# Side-chain changes in a minibinder against a Breoghania cold-shock protein

The starting design is a helical minibinder of 94 residues, modelled against a putative cold-shock DNA-binding protein from Breoghania, or possibly one domain of it.

Target sequence: MENGNVKWFDPRKGFGFIEPDHGGSDVFVHMNAVKAAGLNLLKEGQVVFYELVHAGDRNEARDLAVV

Starting binder sequence: SEEERLRRLARRVEASLPRMERRLERYRRIKAGEIEEEEEEEEEGGEVASEATVRFIRRTLRVLIDFFREQGHAFDELIRELEELLRFAEELLQ

This is the structural model for those sequences.
């Protein structure tokens, strides 16, 4: 389980990015993961916990818990 | 340092607990019939008191408790606060 902050999320585009707390590349997050967590959007700066999942050619955040 | 990161994270988590508690208490009152569920427009960051919200809070609290327990005993007081809210959320969901 990783943690980070929401860098930005665009509910109209249906995706955004998380800035990992320990550094490294930003992590992609899709609206599907947000909806699965029971939310309609993420707000810039929110603390988020997530599982880093390797999907295709990128890493992506899933199983979100948002503070 | 890693300790400084964890301390900042803990402060941010602690700051969020009053909002979580207010959402749980509002749901309790609606479920108990003490107030009527208001029709709320879905807005960014709006406060909604639904069963889905309580399930989300319960899951978030479980994740937070597990995370801070892994850091040893430095955050035992925060964990006790999280556990108290978790018990509240679990009671509401039965």
């Amino acid at each position: 389980m990783e943690n980070g902050n929401v860098k930005w999320f665009d509910p109209r585009k249906g995706f955004g990015f998380i800035e990992p707390d320990h550094g490294g590349s930003d992590v992609f997050v899709h609206m599907n993961a947000v909806k699965a967590a029971g939310l309609n959007l993420l707000k810039e700066g929110q603390v988020v916990f997530y599982e880093l999942v390797h999907a295709g050619d990128r890493n992506e955040a899933r199983d979100l818990a948002v503070v | 340092s890693e300790e400084e990161r964890l301390r900042r994270l803990a402060r941010r988590v602690e700051a969020s607990l009053p909002r979580m508690e207010r959402r749980l208490e509002r749901y309790r009152r609606i479920k108990a019939g003490e107030i009527e569920e208001e029709e709320e427009e879905e807005e960014e960051g709006g406060e909604v008191a639904s069963e889905a919200t309580v399930r989300f809070i319960r899951r978030t609290l479980r994740v937070l408790i597990d995370f801070f327990r892994e850091q040893g005993h430095a955050f035992d007081e925060l964990i006790r606060e999280l556990e108290e809210l978790l018990r509240f959320a679990e009671e509401l969901l039965q």

The binder sits on the target mainly through its first two helices. From helix 1, R5 reaches target D21 and H22, R12 hydrogen-bonds to target N5, and L9 and M20 rest on target F49 and V67, respectively. From helix 2, F56 lies against target L39 and V66, while V63, L64 and F67 gather around target F49.

All structures and binding effects described here are computed, and however plausible, none has been measured. Each round changes the binder of the best design so far.

## Round 1: R to F at position 59

Probably, R to F at position 59 leaves the binder holding the target far more tightly. In helix 2, arginine hydrogen-bonds to the backbone of target D63 and L64, whereas phenylalanine packs against target A65. The binder also shifts, bringing its S16 onto target V67 and its F56 onto target A37 and A65. Nonpolar packing and the new placement appear to outweigh the lost bonds. The change is kept.

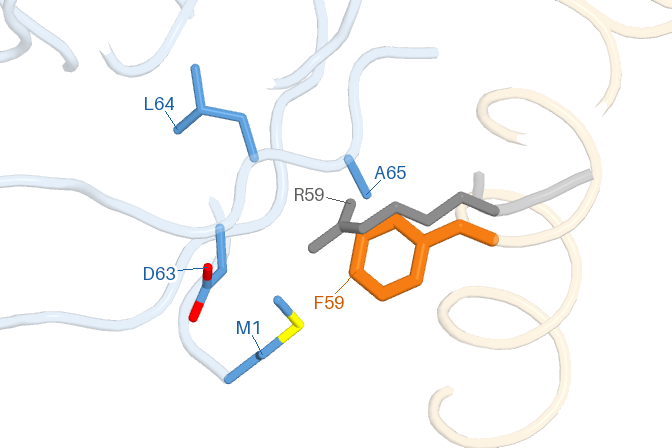
R to F at position 59 near target M1, D63, L64 and A65, with the old side chain gray, the new one orange and target residues blue. Throughout, dashed lines are the polar contacts of just the one model drawn; a bond that most other predictions lack is treated as absent in the text.

## Round 2: S to A at position 16

With S to A at position 16 in place, the binder is predicted to outperform the best design so far. Both side chains lie against target V67 from helix 1, but alanine plausibly suits this nonpolar neighbor better, having no hydroxyl to bury and a stronger helical preference. Elsewhere, binder E47 gains a salt bridge with target K43. Alanine is carried forward.

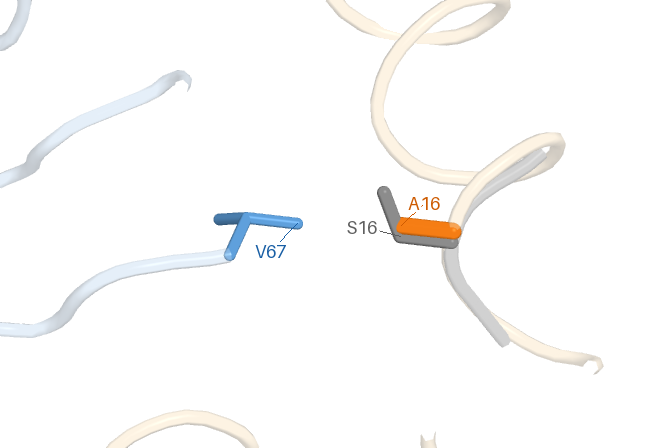
S to A at position 16, beside target V67.

## Round 3: V to Y at position 63

Relative to the best design so far, V to Y at position 63 greatly weakens the predicted association. Valine in helix 2 fits among target M1, F49 and A65; tyrosine loses A65. Binder L9 gains contact with target F49, but binder E2, R5 and E47 lose interactions with target H22, D21 and K43, respectively. The large ring may disturb how the helices sit. Valine stays.

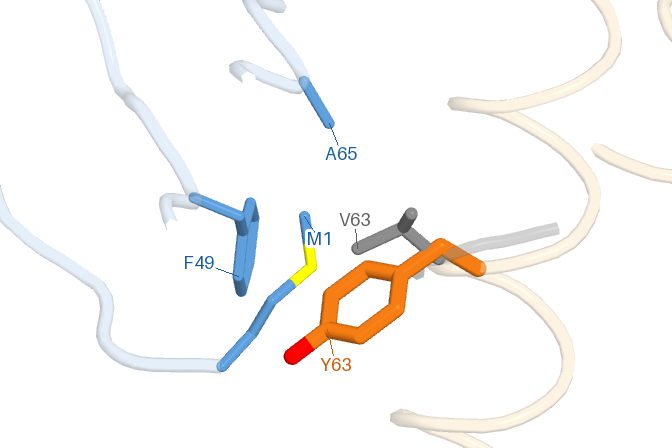
V to Y at position 63, among target M1, F49 and A65.

## Round 4: S to T at position 50

S to T at position 50 probably leaves the binder about as tightly bound. Neither residue at this loop position makes lasting contact with the target, so the extra methyl group has little to act on. Serine is retained.

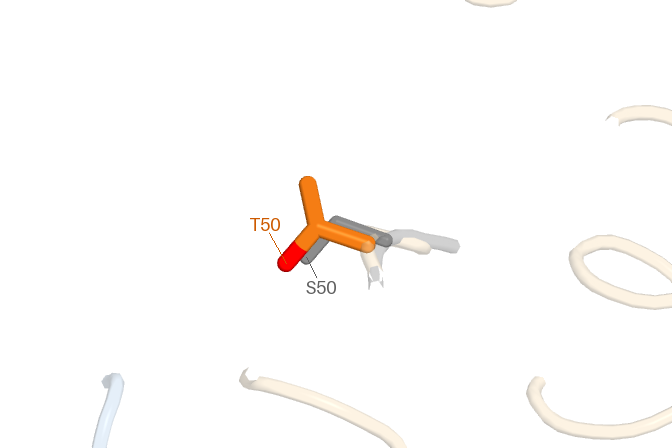
S to T at position 50, with no target residue close enough to draw.

## Round 5: V to L at position 13

With V to L at position 13, the binder falls short of the best design so far in predicted binding. Valine in helix 1 only grazes target V67, while leucine packs against target V47 and V67. Binder R19 gains a hydrogen bond to the target V67 backbone, and binder E47 loses its salt bridge. These contacts do not clearly explain the decline, though crowding is possible. The change is dropped.

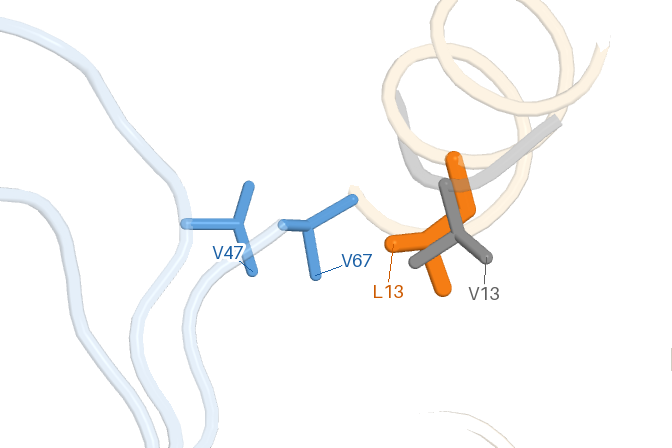
V to L at position 13, next to target V47 and V67.

## Round 6: F to L at position 67

Compared with the best design so far, F to L at position 67 sharply weakens the modelled association. Phenylalanine in helix 2 packs against target F49. With leucine, the binder cannot be placed reliably, so its new contacts are unknown. A broad aromatic face seems important here, and phenylalanine stays.

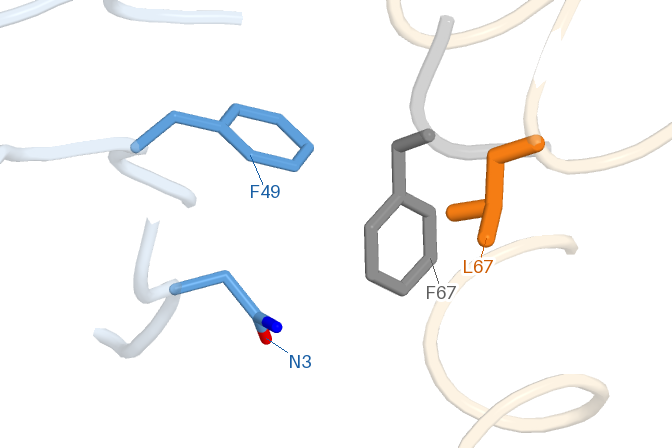
F to L at position 67, near target N3 and F49.

## Round 7: F to L at position 88

F to L at position 88 is expected to leave binding about as tight. This helix 3 position has no persistent target contact with either side chain. The salt bridge from binder E47 to target K43 disappears without evident cost, suggesting that it contributes little. The change is not adopted.

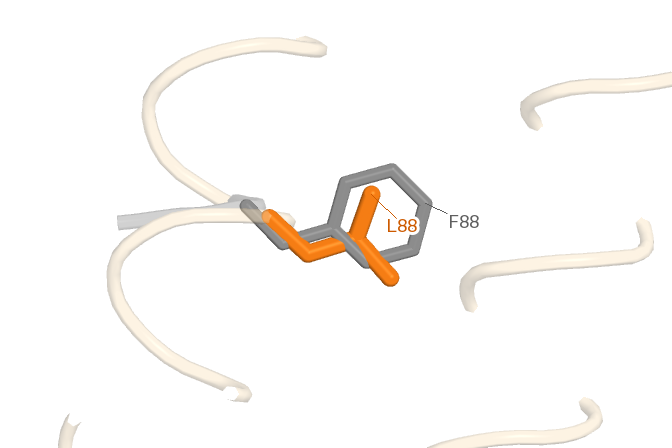
F to L at position 88, with no target residue within drawing range.

## Round 8: D to G at position 66

With D to G at position 66, the binder roughly matches the best design so far in predicted binding. Although in helix 2, neither residue steadily engages the target. Glycine generally destabilizes helices, but no binding penalty emerges, even with the binder E47 salt bridge again absent. Aspartate remains.

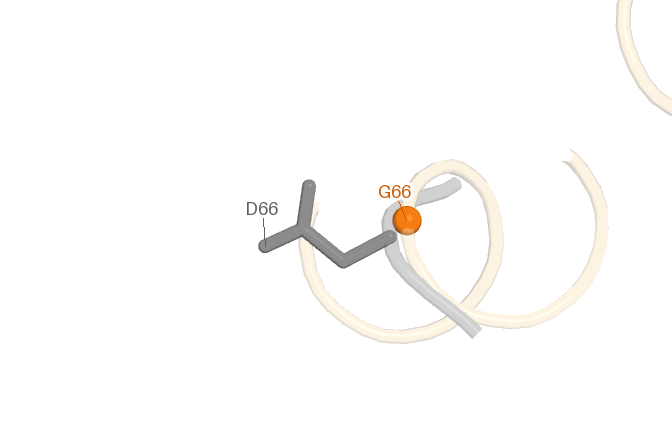
D to G at position 66, with no target residue near enough to show.

## Round 9: E to A at position 4

Against the best design so far, E to A at position 4 scarcely alters the computed association. Neither side chain holds a target contact from this early part of helix 1, so the charge appears dispensable. The change is set aside.

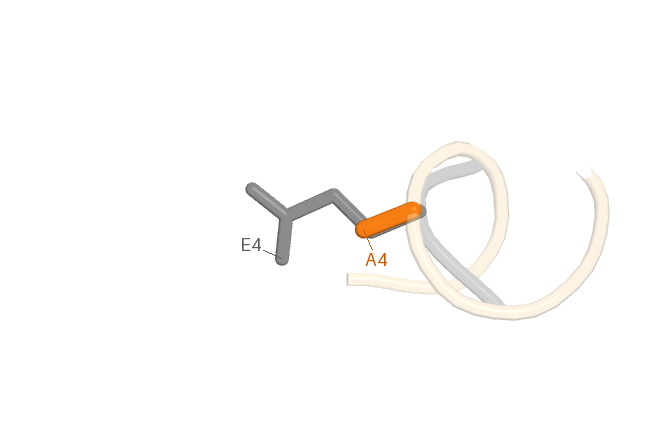
E to A at position 4, with no target residue close enough to appear.

## Round 10: E to A at position 43

Probably, E to A at position 43 leaves the binder about as firmly attached. The position lies in the binder's glutamate-rich loop and forms no steady target contact before or after. Glutamate is retained.

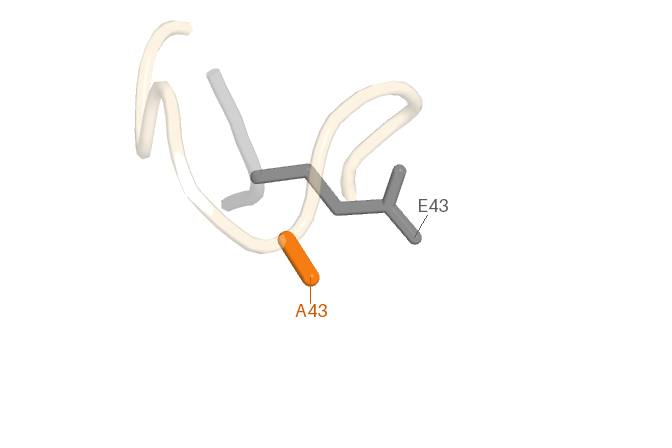
E to A at position 43, too far from the target for its residues to be drawn.

## Round 11: E to N at position 2

With E to N at position 2, the binder is predicted to perform much like the best design so far. Glutamate in helix 1 hydrogen-bonds to target H22, which asparagine only brushes. Binder R5 stops packing on that histidine, and binder R19 and E47 lose their respective repulsion from and attraction to target K43. These peripheral interactions seem to matter little overall. Glutamate stays.

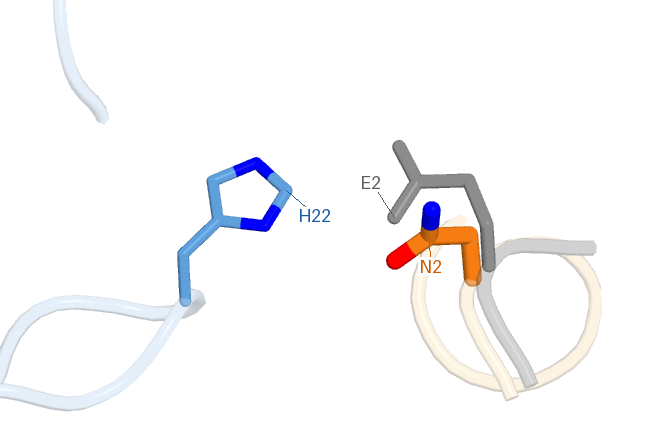
E to N at position 2, beside target H22.

## Round 12: R to Q at position 12 and T to S at position 60

Relative to the best design so far, R to Q at position 12 with T to S at position 60 weakens the predicted association. In helix 1, glutamine preserves arginine's hydrogen bond to target N5 and its packing on target V47. In helix 2, serine preserves threonine's contact with target A65 and adds a hydrogen bond to the target V66 backbone. The contacts do not account for the loss, and neither change can be singled out. Both are discarded.

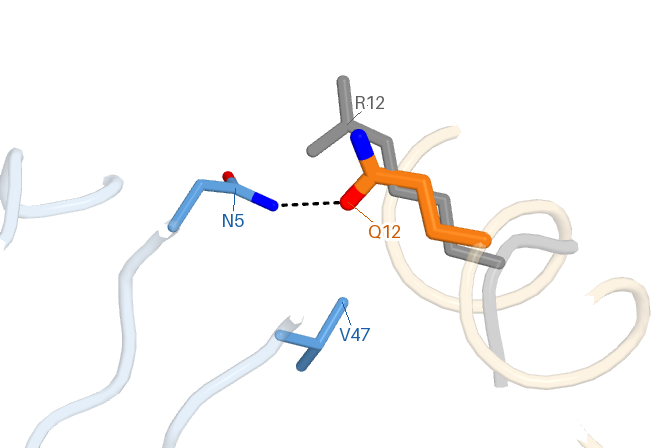
R to Q at position 12, near target N5 and V47.

## Round 13: E to V at position 42

E to V at position 42 probably leaves binding about as strong. Glutamate in the binder's loop merely skims target N40, and valine makes no regular contact, so there seems little to lose. The change is not kept.

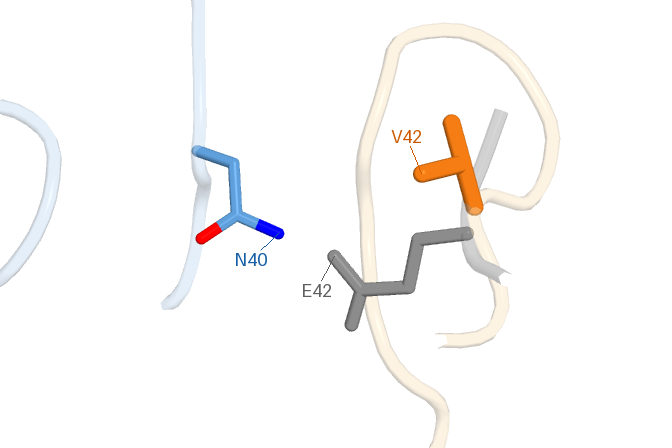
E to V at position 42, near target N40.

## Round 14: F to R at position 56 and L to A at position 64

With F to R at position 56 and L to A at position 64, both in helix 2, the binder is predicted to surpass the best design so far. Phenylalanine packs against target A37, L39, A65 and V66; arginine keeps A37 and L39 and hydrogen-bonds to the V66 backbone. At position 64, leucine touches target F49 and V67, alanine only F49. Binder E47 trades its salt bridge for packing on target L39, and binder R19 no longer lies close to the like charge of target K43.

Arginine's nonpolar stem and polar tip may suit this site, and alanine may allow a closer fit, but their contributions cannot be separated. Both are carried forward.

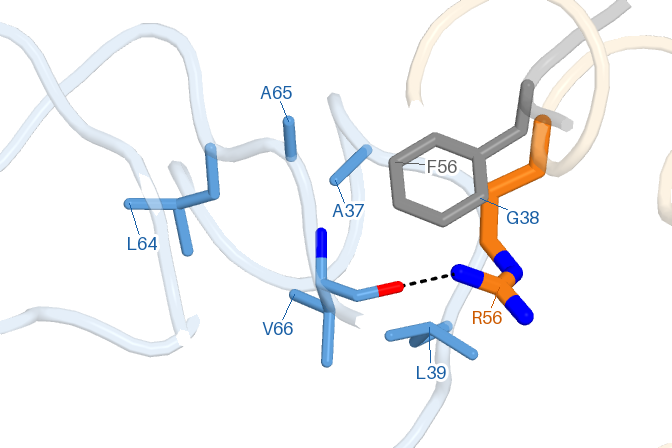
F to R at position 56, with target A37, G38, L39, L64, A65 and V66.

## Round 15: E to Y at position 47

Compared with the best design so far, E to Y at position 47 leaves the modelled association essentially unaltered. Glutamate in the loop rests on target L39, while tyrosine only grazes target N40. Binder R12 and E44 gain hydrogen bonds to the backbone of target G45 and N40, respectively, and binder R5 stops packing on target H22. The loop seems able to rearrange at little cost. Glutamate remains.

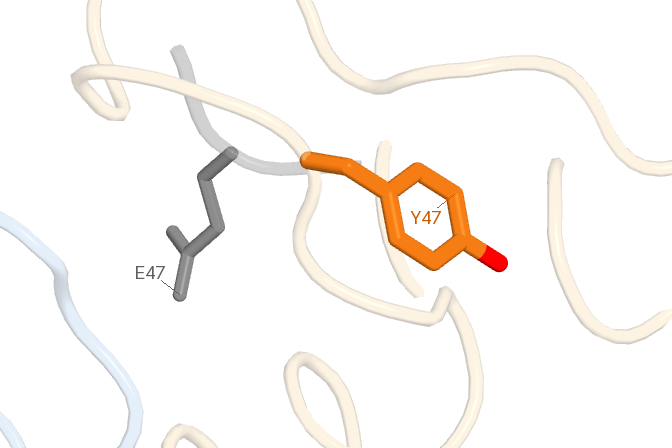
E to Y at position 47, with the old binder overlaid on the new pose and no target residue close enough to draw.

## Round 16: R to K at position 19 and F to W at position 67

Probably, R to K at position 19 with F to W at position 67 leaves the binder about as tightly bound. Arginine in helix 1 lightly touches target V67, whereas lysine sits near the similarly charged target K43. Tryptophan packs against target F49 as phenylalanine does. Given the leucine result, this supports a need for an aromatic ring, although the paired changes could offset each other. Neither is adopted.

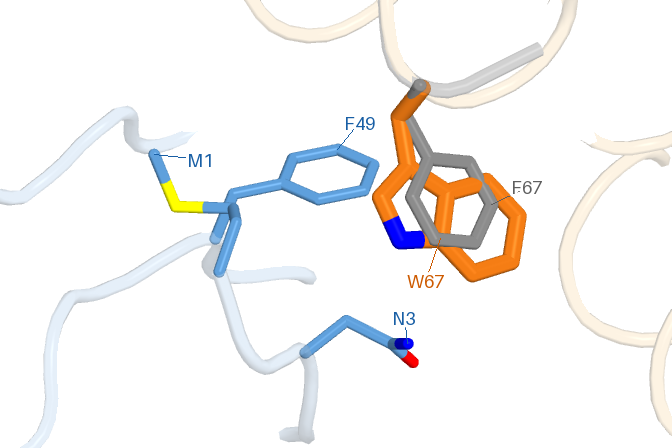
F to W at position 67, near target M1, N3 and F49.

## Round 17: R to E at position 56

With R to E at position 56, the binder underperforms the best design so far in predicted binding. Glutamate keeps target A37 but loses target L39 and the hydrogen bond to the target V66 backbone. Binder T60 also loses its bond to that backbone, and binder E47 leaves target L39. Glutamate likely lacks the nonpolar reach of arginine or phenylalanine, and it cannot donate a hydrogen bond to a carbonyl. Arginine stays.

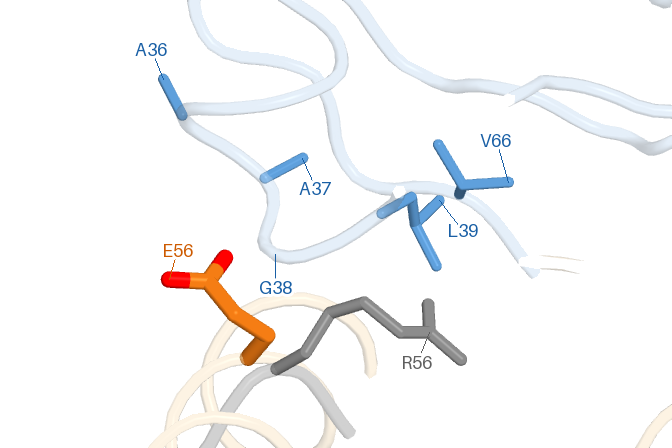
R to E at position 56, with target A36, A37, G38, L39 and V66.

## The final design

The best design overall comes from round 14 and carries A16, R56, F59 and A64. It is predicted to bind far better than the starting design, with a confidently modelled interface.

Final binder sequence: SEEERLRRLARRVEAALPRMERRLERYRRIKAGEIEEEEEEEEEGGEVASEATVRRIRFTLRVAIDFFREQGHAFDELIRELEELLRFAEELLQ

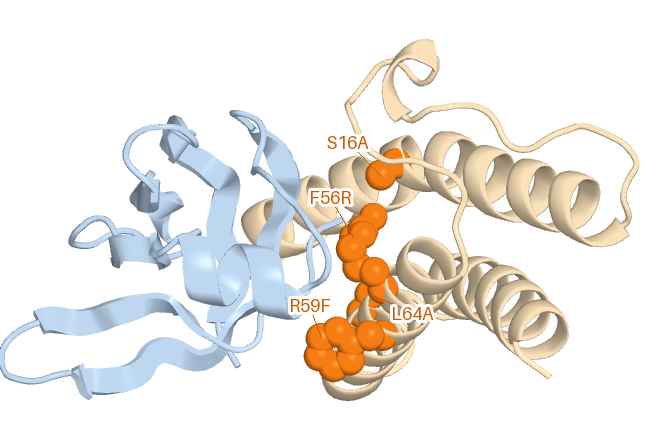
The final complex, with the target pale blue, the binder pale orange and side chains that differ from the start as orange spheres.

## What this target wants from a binder

The predictions favor close nonpolar packing over target V47, F49, A65 and V67. On the binder, this means an aromatic ring at 67, phenylalanine over arginine at 59, compact valines at 13 and 63, and alanine at 16, with L9 and M20 completing the surface. Arginine at 56, favored together with alanine at 64, spans target A37 and L39 and joins binder T60 in bonding to the target V66 backbone. Binder R5 and R12 supply hydrogen bonds to the target D21 backbone and N5, though neither is tested alone.

The predictions disfavor tyrosine at 63, leucine at 13 or 67, glutamate at 56, and glutamine at 12 combined with serine at 60. Changes in the acidic loop or away from the interface offer little, and extra contacts alone do not ensure tighter predicted binding.